# Editing a minibinder against XisI

The target is the XisI protein from Nostocales.

Target sequence: MDKLEQYRNIIKKILTEYYEMSNTQISKKYEFEVSERLAIDENRDQYIWFRFGWDDKKQIQHIIIYLTIKNGKVWVEEDATDLCIVDDLLSAGIPQNDIVLGFHHPSKRVFTEFATA

Starting binder sequence: NEKREVLSEMHEIIFFIDFSVKKAARILKEIEESSDKEKKESLAKQARKIIANIERLMKKLESAYELLKKLSQ

In silico complex, binder last:
């Protein structure tokens, strides 16, 4: 299995586990018309876990985690989990140098331990 | 209205608290089941980070609750 296919499998596994964890009795009690959704497009390497719907009159449109694969590296484009996703990617065997914190402006990535691109 | 918007914010905060608690619980189970000292230490570091985030989220929830109380007067 090549490196990128391994990364795809890791991403799918982690996001699916997160999605399944959030489908609890407590979460259902707080979901009026709001639900967690998992969108995976392996052909374009787009991996999104998000909340969407109506909480009374307020529309909820909240990306929880948005991951992509670009130029052989995993890009964390959005992360509302306070780096839980990054810790899990590292623990699953994705090297630090193959992770880009895309939610940082490019000029700020040099101050991290992760890849800049 | 403002009360409904604060309630929606509280719902989102509660979602992330719930996720963080469940994640911490899974990490603690992995520590209990592991015999690898280095893996245990790495998992413990992850758990401490999650616990700190839960504390932050609880403070945000408390602030939102205080605002809700003001709006309910």
């Amino acid at each position: 299995m090549d490196k990128l296919e391994q990364y795809r499998n890791i991403i799918k596994k982690i996001l699916t586990e997160y999605y399944e964890m959030s489908n609890t009795q407590i979460s259902k009690k707080y979901e009026f018309e709001v639900s967690e959704r998992l969108a995976i497009d392996e052909n374009r390497d787009q991996y999104i876990w998000f909340r969407f719907g109506w909480d009374d009159k307020k529309q909820i449109q909240h990306i929880i985690i948005y991951l992509t694969i670009k130029n052989g590296k995993v890009w964390v484009e959005e992360d509302a989990t306070d780096l839980c996703i990054v810790d899990d990617l590292l623990s699953a065997g994705i090297p630090q140098n193959d992770i880009v914190l895309g939610f940082h402006h490019p000029s700020k990535r040099v101050f991290t331990e992760f890849a800049t691109a | 209205n403002e009360k409904r918007e604060v309630l929606s914010e509280m719902h989102e905060i509660i979602f992330f608290i719930d996720f963080s608690v469940k994640k911490a619980a899974r990490i603690l189970k992995e520590i209990e089941e592991s015999s690898d000292k280095e893996k245990k230490e790495s998992l413990a570091k992850q758990a401490r980070k999650i616990i700190a985030n839960i504390e932050r989220l609880m403070k945000k929830l408390e602030s939102a609750y205080e605002l809700l109380k003001k709006l309910s007067q």

All structures and outcomes here are computed, not measured: each edit was judged by comparing predicted interfaces.

## 1. R26→W

In the starting design, which served as the first reference, R26 on the binder's first helix lay against target M21. The variant ranked about level with the reference. Tryptophan kept that contact and also reached target E17, so covering more surface here brought no evident benefit.

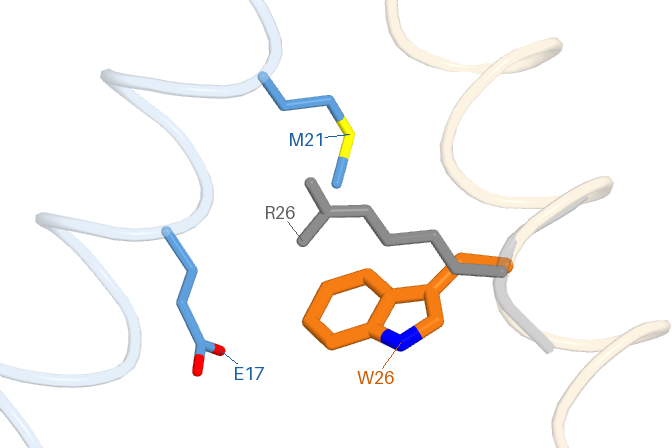
R26→W beside target E17 and M21, with the old side chain gray, the new one orange and target residues blue. Dashes in these pictures mark polar contacts in a single prediction; some don't hold up in repeat predictions, and the text doesn't count them.

## 2. E12→A and F19→L

Binder E12 formed a salt bridge with target R51 and a hydrogen bond with H62, while binder F19 rested against target Y18, M21, W49 and T81. Together the edits were computed to be neutral. Alanine only grazed R51, and leucine kept most of the hydrophobic patch, trading T81 for L83. Either the glutamate's polar bonds were worth little, or other shifts made up for them.

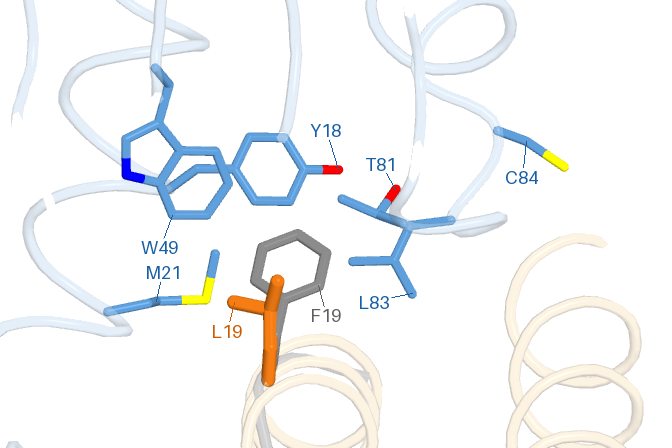
F19→L among target Y18, M21, W49, T81, L83 and C84.

## 3. I14→S, F19→L and K22→Q

Binder I14 had no lasting target contact, F19 occupied its hydrophobic patch, and K22 lay along target M21, hydrogen-bonding to its backbone. The ranking was essentially unchanged. Serine also stayed clear of the target, leucine met M21, W49 and L83, and glutamine reproduced the lysine's contacts. A backbone carbonyl can accept a hydrogen bond from a neutral amide, so position 22 may not need a charge.

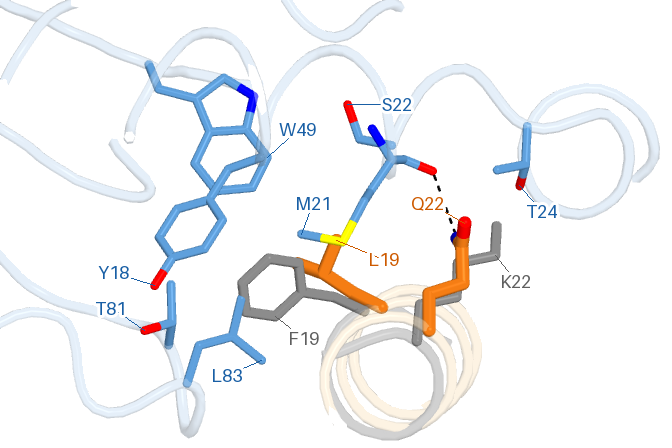
F19→L and K22→Q with target Y18, M21, S22, T24, W49, T81 and L83.

## 4. H11→D and N53→F

Binder H11 touched target F32 and hydrogen-bonded to D55; N53, on the binder's second helix, sat against target D82. No real change in binding was predicted. Aspartate stayed beside F32 and formed a salt bridge with target R51, which binder E12 gave up. Phenylalanine extended across target T81 and D82. The tie could reflect harmless edits or opposing effects.

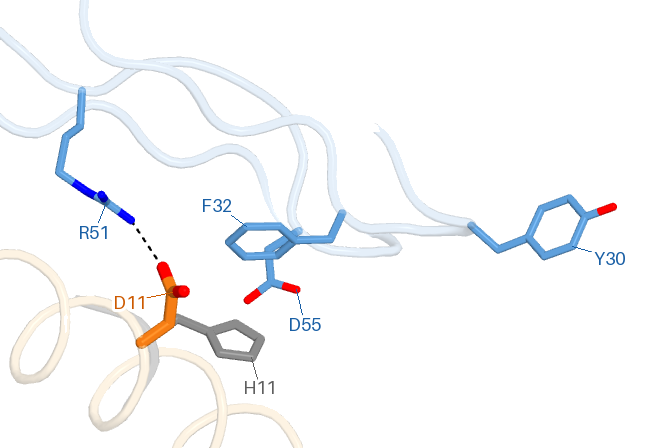
H11→D near target Y30, F32, R51 and D55.

## 5. R4→K and S8→D

Near the start of the first helix, binder R4 paired with target D56 close to K57, and binder S8 hydrogen-bonded to target D55 while touching K58. This variant was expected to be a weaker binder. Lysine lost the D56 salt bridge. Aspartate gained one with K58 but brought its negative charge near D55, and binder H11 lost its hold on target F32 and D55. Both the repulsion and the lost bonds are plausible causes.

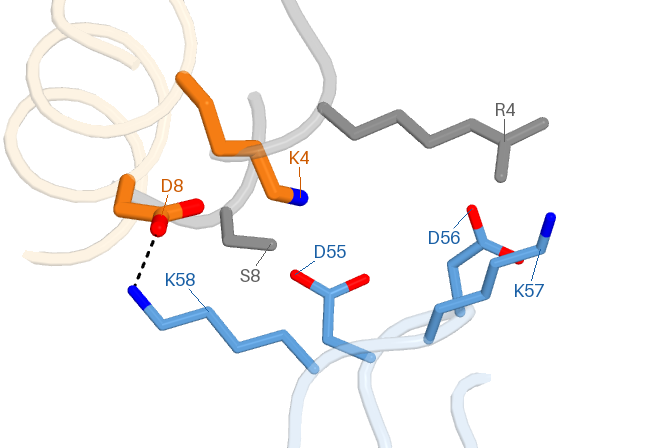
S8→D and R4→K beside target D55, D56, K57 and K58.

## 6. H11→A

Binder H11, which bridged target F32 and D55, was cut back to alanine. The variant ranked worse. Alanine made no persistent target contact, and the salt bridge from binder E12 to target R51 disappeared too. Position 11 apparently benefited from a side chain able to reach the target and bond with it.

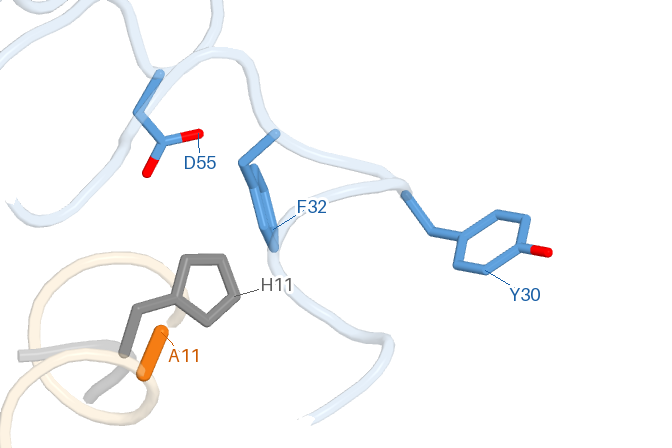
H11→A with target Y30, F32 and D55.

## 7. S8→N, H11→W and K23→W

Binder S8 and H11 both hydrogen-bonded to target D55, and binder K23 formed a salt bridge with target D88. The combination was computed to be highly unfavorable. The binder could not be placed on the target with confidence, leaving no new contacts to interpret. The bulky indoles may have crowded the interface, but no single edit could be blamed.

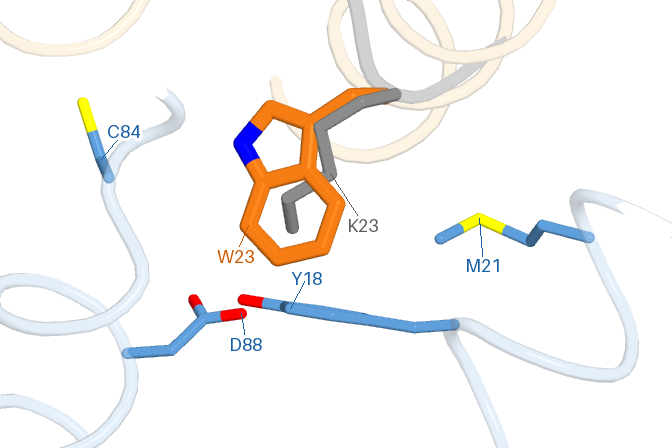
K23→W with target Y18, M21, C84 and D88.

## 8. H11→D

This time the binder histidine that touched target F32 and D55 became aspartate with no accompanying edit. Weaker binding was predicted. Aspartate paired with target R51 but held neither of the histidine's partners, and in this setting the salt bridge seemed a poor exchange. In hindsight, N53→F had probably offset this loss in variant 4.

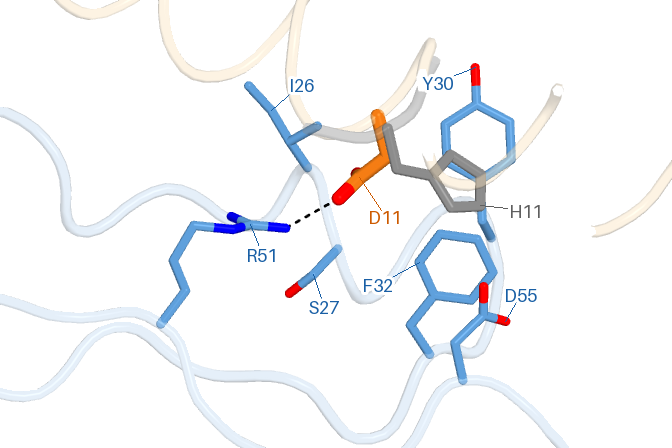
H11→D among target I26, S27, Y30, F32, R51 and D55.

## 9. K49→R and N53→F

On the second helix, binder K49 formed a salt bridge with target D87, and binder N53 touched target D82. The variant ranked better and became the reference, carrying both edits forward.

Arginine preserved the D87 bridge, while phenylalanine covered T81 as well as D82. Binder R56 also paired with target D82, although it had done so in variants that brought no gain. Read with variants 4 and 8, the result suggested that the ring helped by burying more surface, without excluding a contribution from arginine.

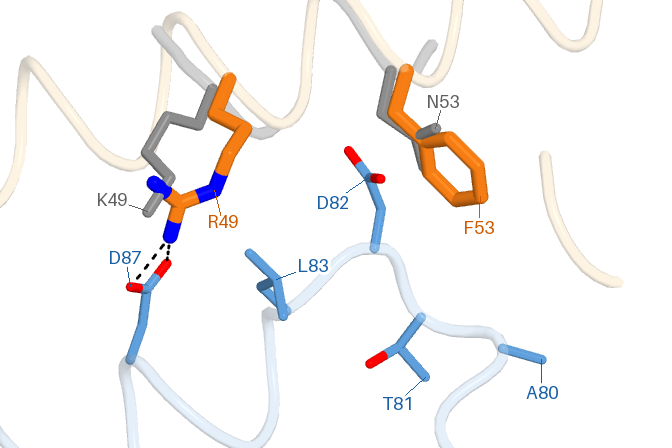
N53→F and K49→R with target A80, T81, D82, L83 and D87.

## 10. R4→N, F19→Y and R26→Q

In the new reference, binder R4 lay near target K57, F19 sat against target Y18, M21, W49 and T81, and R26 only brushed target E17 and M21. The variant ranked far worse, and no reliable binding arrangement emerged. A tyrosine hydroxyl could be costly in a largely hydrophobic patch that had accepted leucine. The loss of both arginines might equally have mattered.

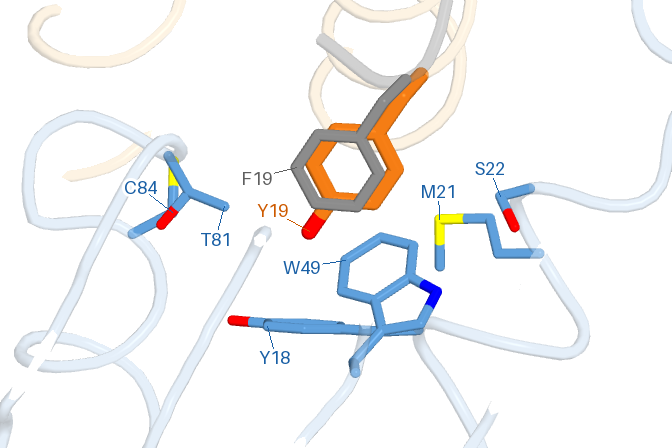
F19→Y with target Y18, M21, S22, W49, T81 and C84.

## 11. K23→M and Q46→H

Binder K23 paired with target D88, and binder Q46 rested on target D87. These edits left the ranking much as it was. Methionine settled against target Y18, M21 and C84, binder R26 took over the D88 salt bridge, and histidine stayed on D87. Position 23 bordered both acidic and nonpolar surface, which may explain why either chemistry served.

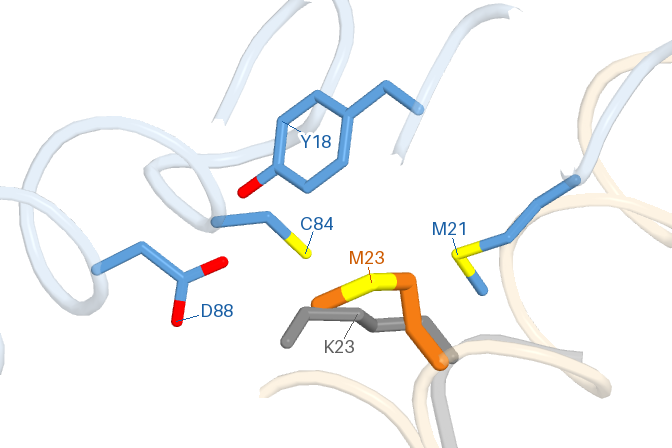
K23→M beside target Y18, M21, C84 and D88.

## 12. E5→R, E12→K and Q46→L

Binder E5 formed a salt bridge with target K58, E12 bonded to target R51 and H62, and Q46 touched target D87. A much weaker binder was predicted. Arginine had no stable target partner, lysine retained only a contact with H62, and leucine remained on D87. Putting a positive charge where glutamate had paired with R51 was a likely liability, though the edits were not separated.

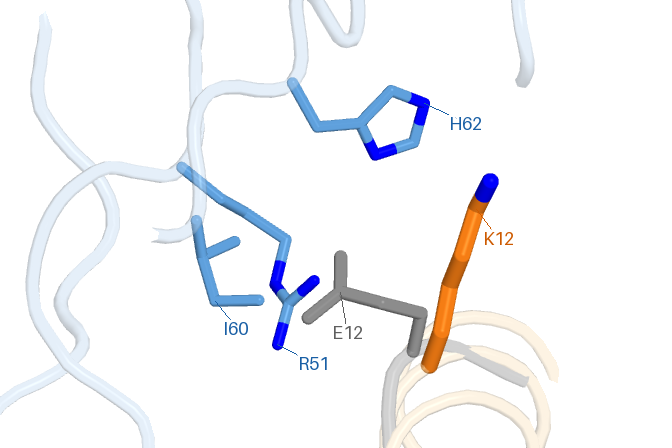
E12→K near target R51, I60 and H62.

## 13. E5→R

Here only binder E5, the partner of target K58, was changed. The effect was computed to be negligible, even though arginine lost the salt bridge and found no replacement. That bridge appeared dispensable, pointing to E12→K, Q46→L or a combined effect as the source of the previous variant's decline.

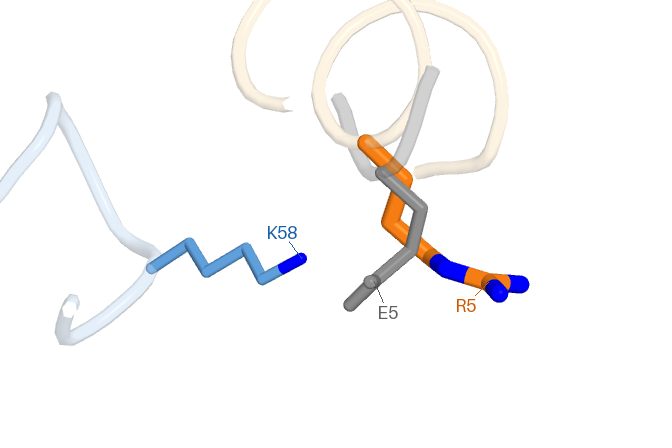
E5→R beside target K58.

## 14. F15→Y

Binder F15 was surrounded by target S22, E36, W49, R51 and I64. Adding a hydroxyl to its ring was computed to be unfavorable. Tyrosine hydrogen-bonded to S22 and E36 but lost contact with W49. The new bonds probably failed to repay the cost of stripping water from the hydroxyl and disturbing the ring's fit.

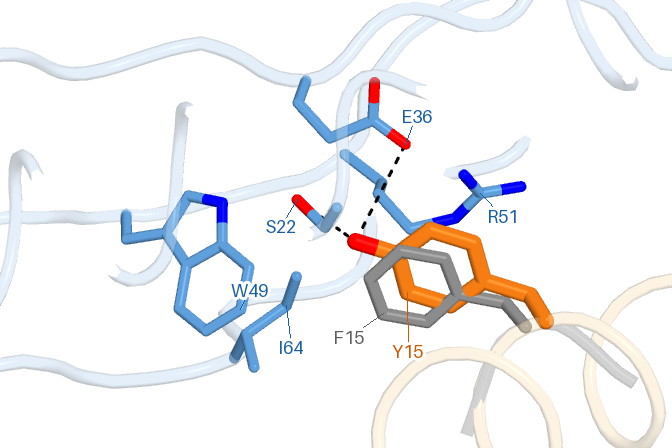
F15→Y among target S22, E36, W49, R51 and I64.

## 15. I14→S

Binder I14, on the first helix, had no regular contact with the target. With serine in its place the design ranked better, and it became the reference. Serine had no such contact either, and the only addition was binder K23 touching target M21. The contacts did not explain the gain, which had not been apparent among the combined edits of variant 3.

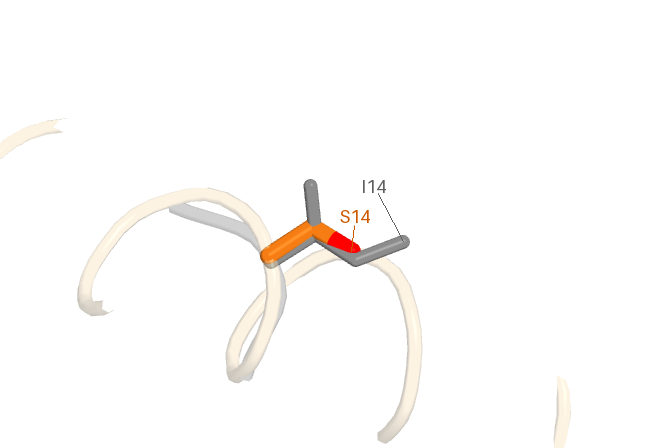
I14→S, with no target residue close enough to be drawn.

## 16. S8→R, E12→W and F16→L

Binder S8 touched target D55 and K58, E12 bonded to target R51 and H62, and F16 lay against target H62, I64 and A80. The variant was expected to be a stronger binder, and all three edits passed into the reference.

Arginine stretched along target F32, K58 and I60 and formed a salt bridge with D55. Tryptophan covered target R51, H62, I64 and A80, while leucine kept only A80. The smaller residue at 16 plausibly made room for the indole at 12, a turn away on the helix. Binder H11 also shifted, leaving target D55 and gaining Y30 and V34. The gain could be credited only to the set.

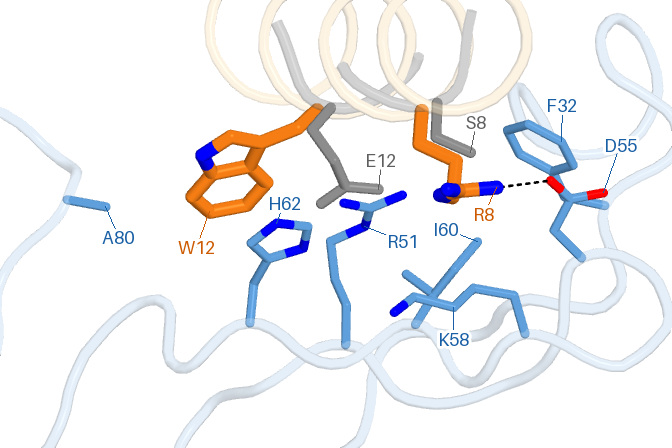
E12→W and S8→R with target F32, R51, D55, K58, I60, H62 and A80.

## 17. H11→D

Binder H11 now nestled among target I26, S27, Y30, F32 and V34, with hydrogen bonds to S27 and R51. The variant ranked on a par with the reference. Aspartate kept S27 and F32 and formed a salt bridge with R51. The same edit had been unfavorable in variant 8; with binder E12 gone, aspartate perhaps no longer competed with a neighboring acid for R51.

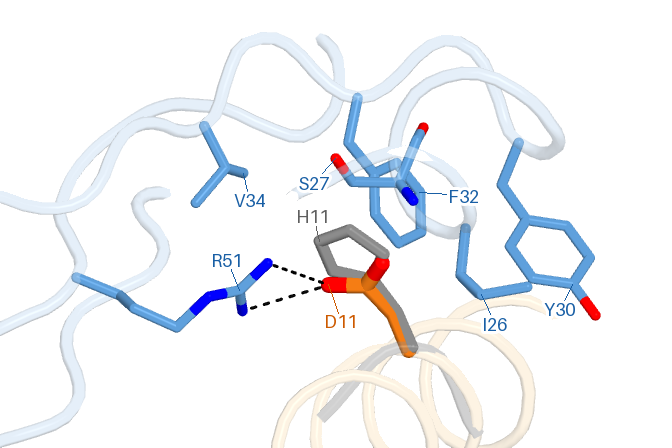
H11→D among target I26, S27, Y30, F32, V34 and R51.

## 18. F19→I, I50→V and F53→I

Binder F19 touched target Y18, M21, W49 and T81, I50 touched target C84, and F53 covered target T81 and D82. The ranking was worse. I19 gained target S22 but lost M21 and T81, V50 scarcely reached C84, and I53 kept only D82. Each replacement was smaller, so thinner packing was a reasonable explanation for their joint effect.

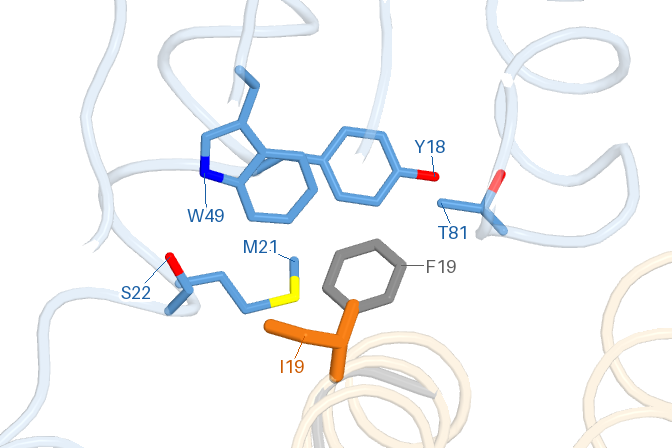
F19→I with target Y18, M21, S22, W49 and T81.

## 19. S14→I and F53→R

Binder S14 only skimmed target I26 and Y30, while F53 lay across target T81 and D82. This pair was computed to be strongly unfavorable. Isoleucine just brushed Y30, and nearby contacts vanished: binder H11 with target V34, and binder D18 with target I26. Arginine kept T81 and D82 and added a hydrogen bond to the backbone of target A80. Undoing the favorable edit at 14 probably contributed, and arginine may have replaced the flat ring poorly despite its extra bond.

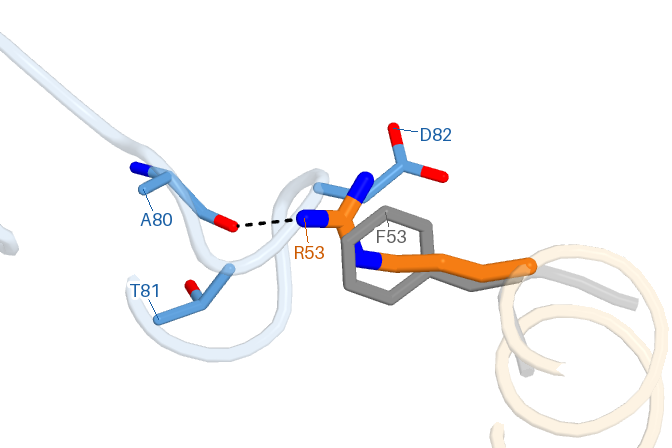
F53→R beside target A80, T81 and D82.

## What XisI wants from a binder

Variant 16 was the best design overall. It carried S8→R, E12→W, I14→S, F16→L, K49→R and N53→F, ranked far better than the start, and had a confidently predicted interface.

Final binder sequence: NEKREVLREMHWISFLIDFSVKKAARILKEIEESSDKEKKESLAKQARRIIAFIERLMKKLESAYELLKKLSQ

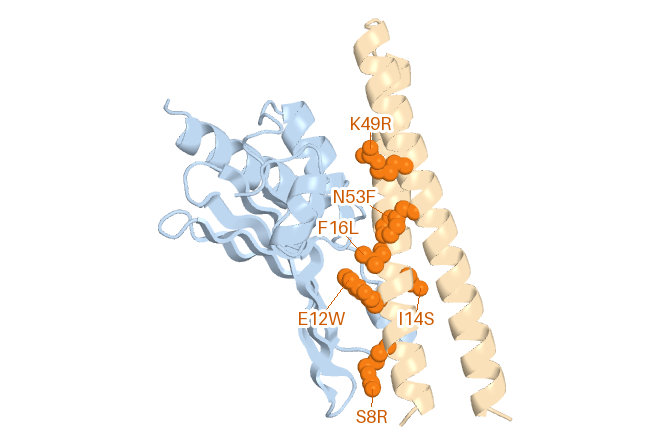
The whole final complex, with the target pale blue, the binder pale orange and side chains that differ from the start as orange spheres.

The predictions favored a hydrophobic core on the binder's first helix: F15 against target W49 and I64, F19 against target Y18, M21 and W49, and W12 across target R51 and H62, with the smaller L16 beside it. Leucine was tolerated at 19 in combined edits. Binder R8, introduced with W12 and L16, complemented target D55. Position 11 suited a polar side chain that reached the target, with histidine the dependable choice and aspartate acceptable in some settings. Serine was preferred to isoleucine at 14, for unclear reasons.

On the second helix, the favored arrangement put an aromatic ring at 53 over target T81 and D82, I50 against target C84, and the positive charges of R49 and R56 beside target D87 and D82. Binder positions 5, 22, 23 and 26 appeared more forgiving.

The predictions argued directly against tyrosine at 15 and alanine at 11. Combined edits also cautioned against an acid at 8, lysine at 12, tyrosine at 19, arginine at 53, tryptophans at both 11 and 23, and shrinking 19, 50 and 53 together. Across these variants, an added hydrogen bond or salt bridge was no assurance of stronger predicted binding, especially when it came at the expense of close packing.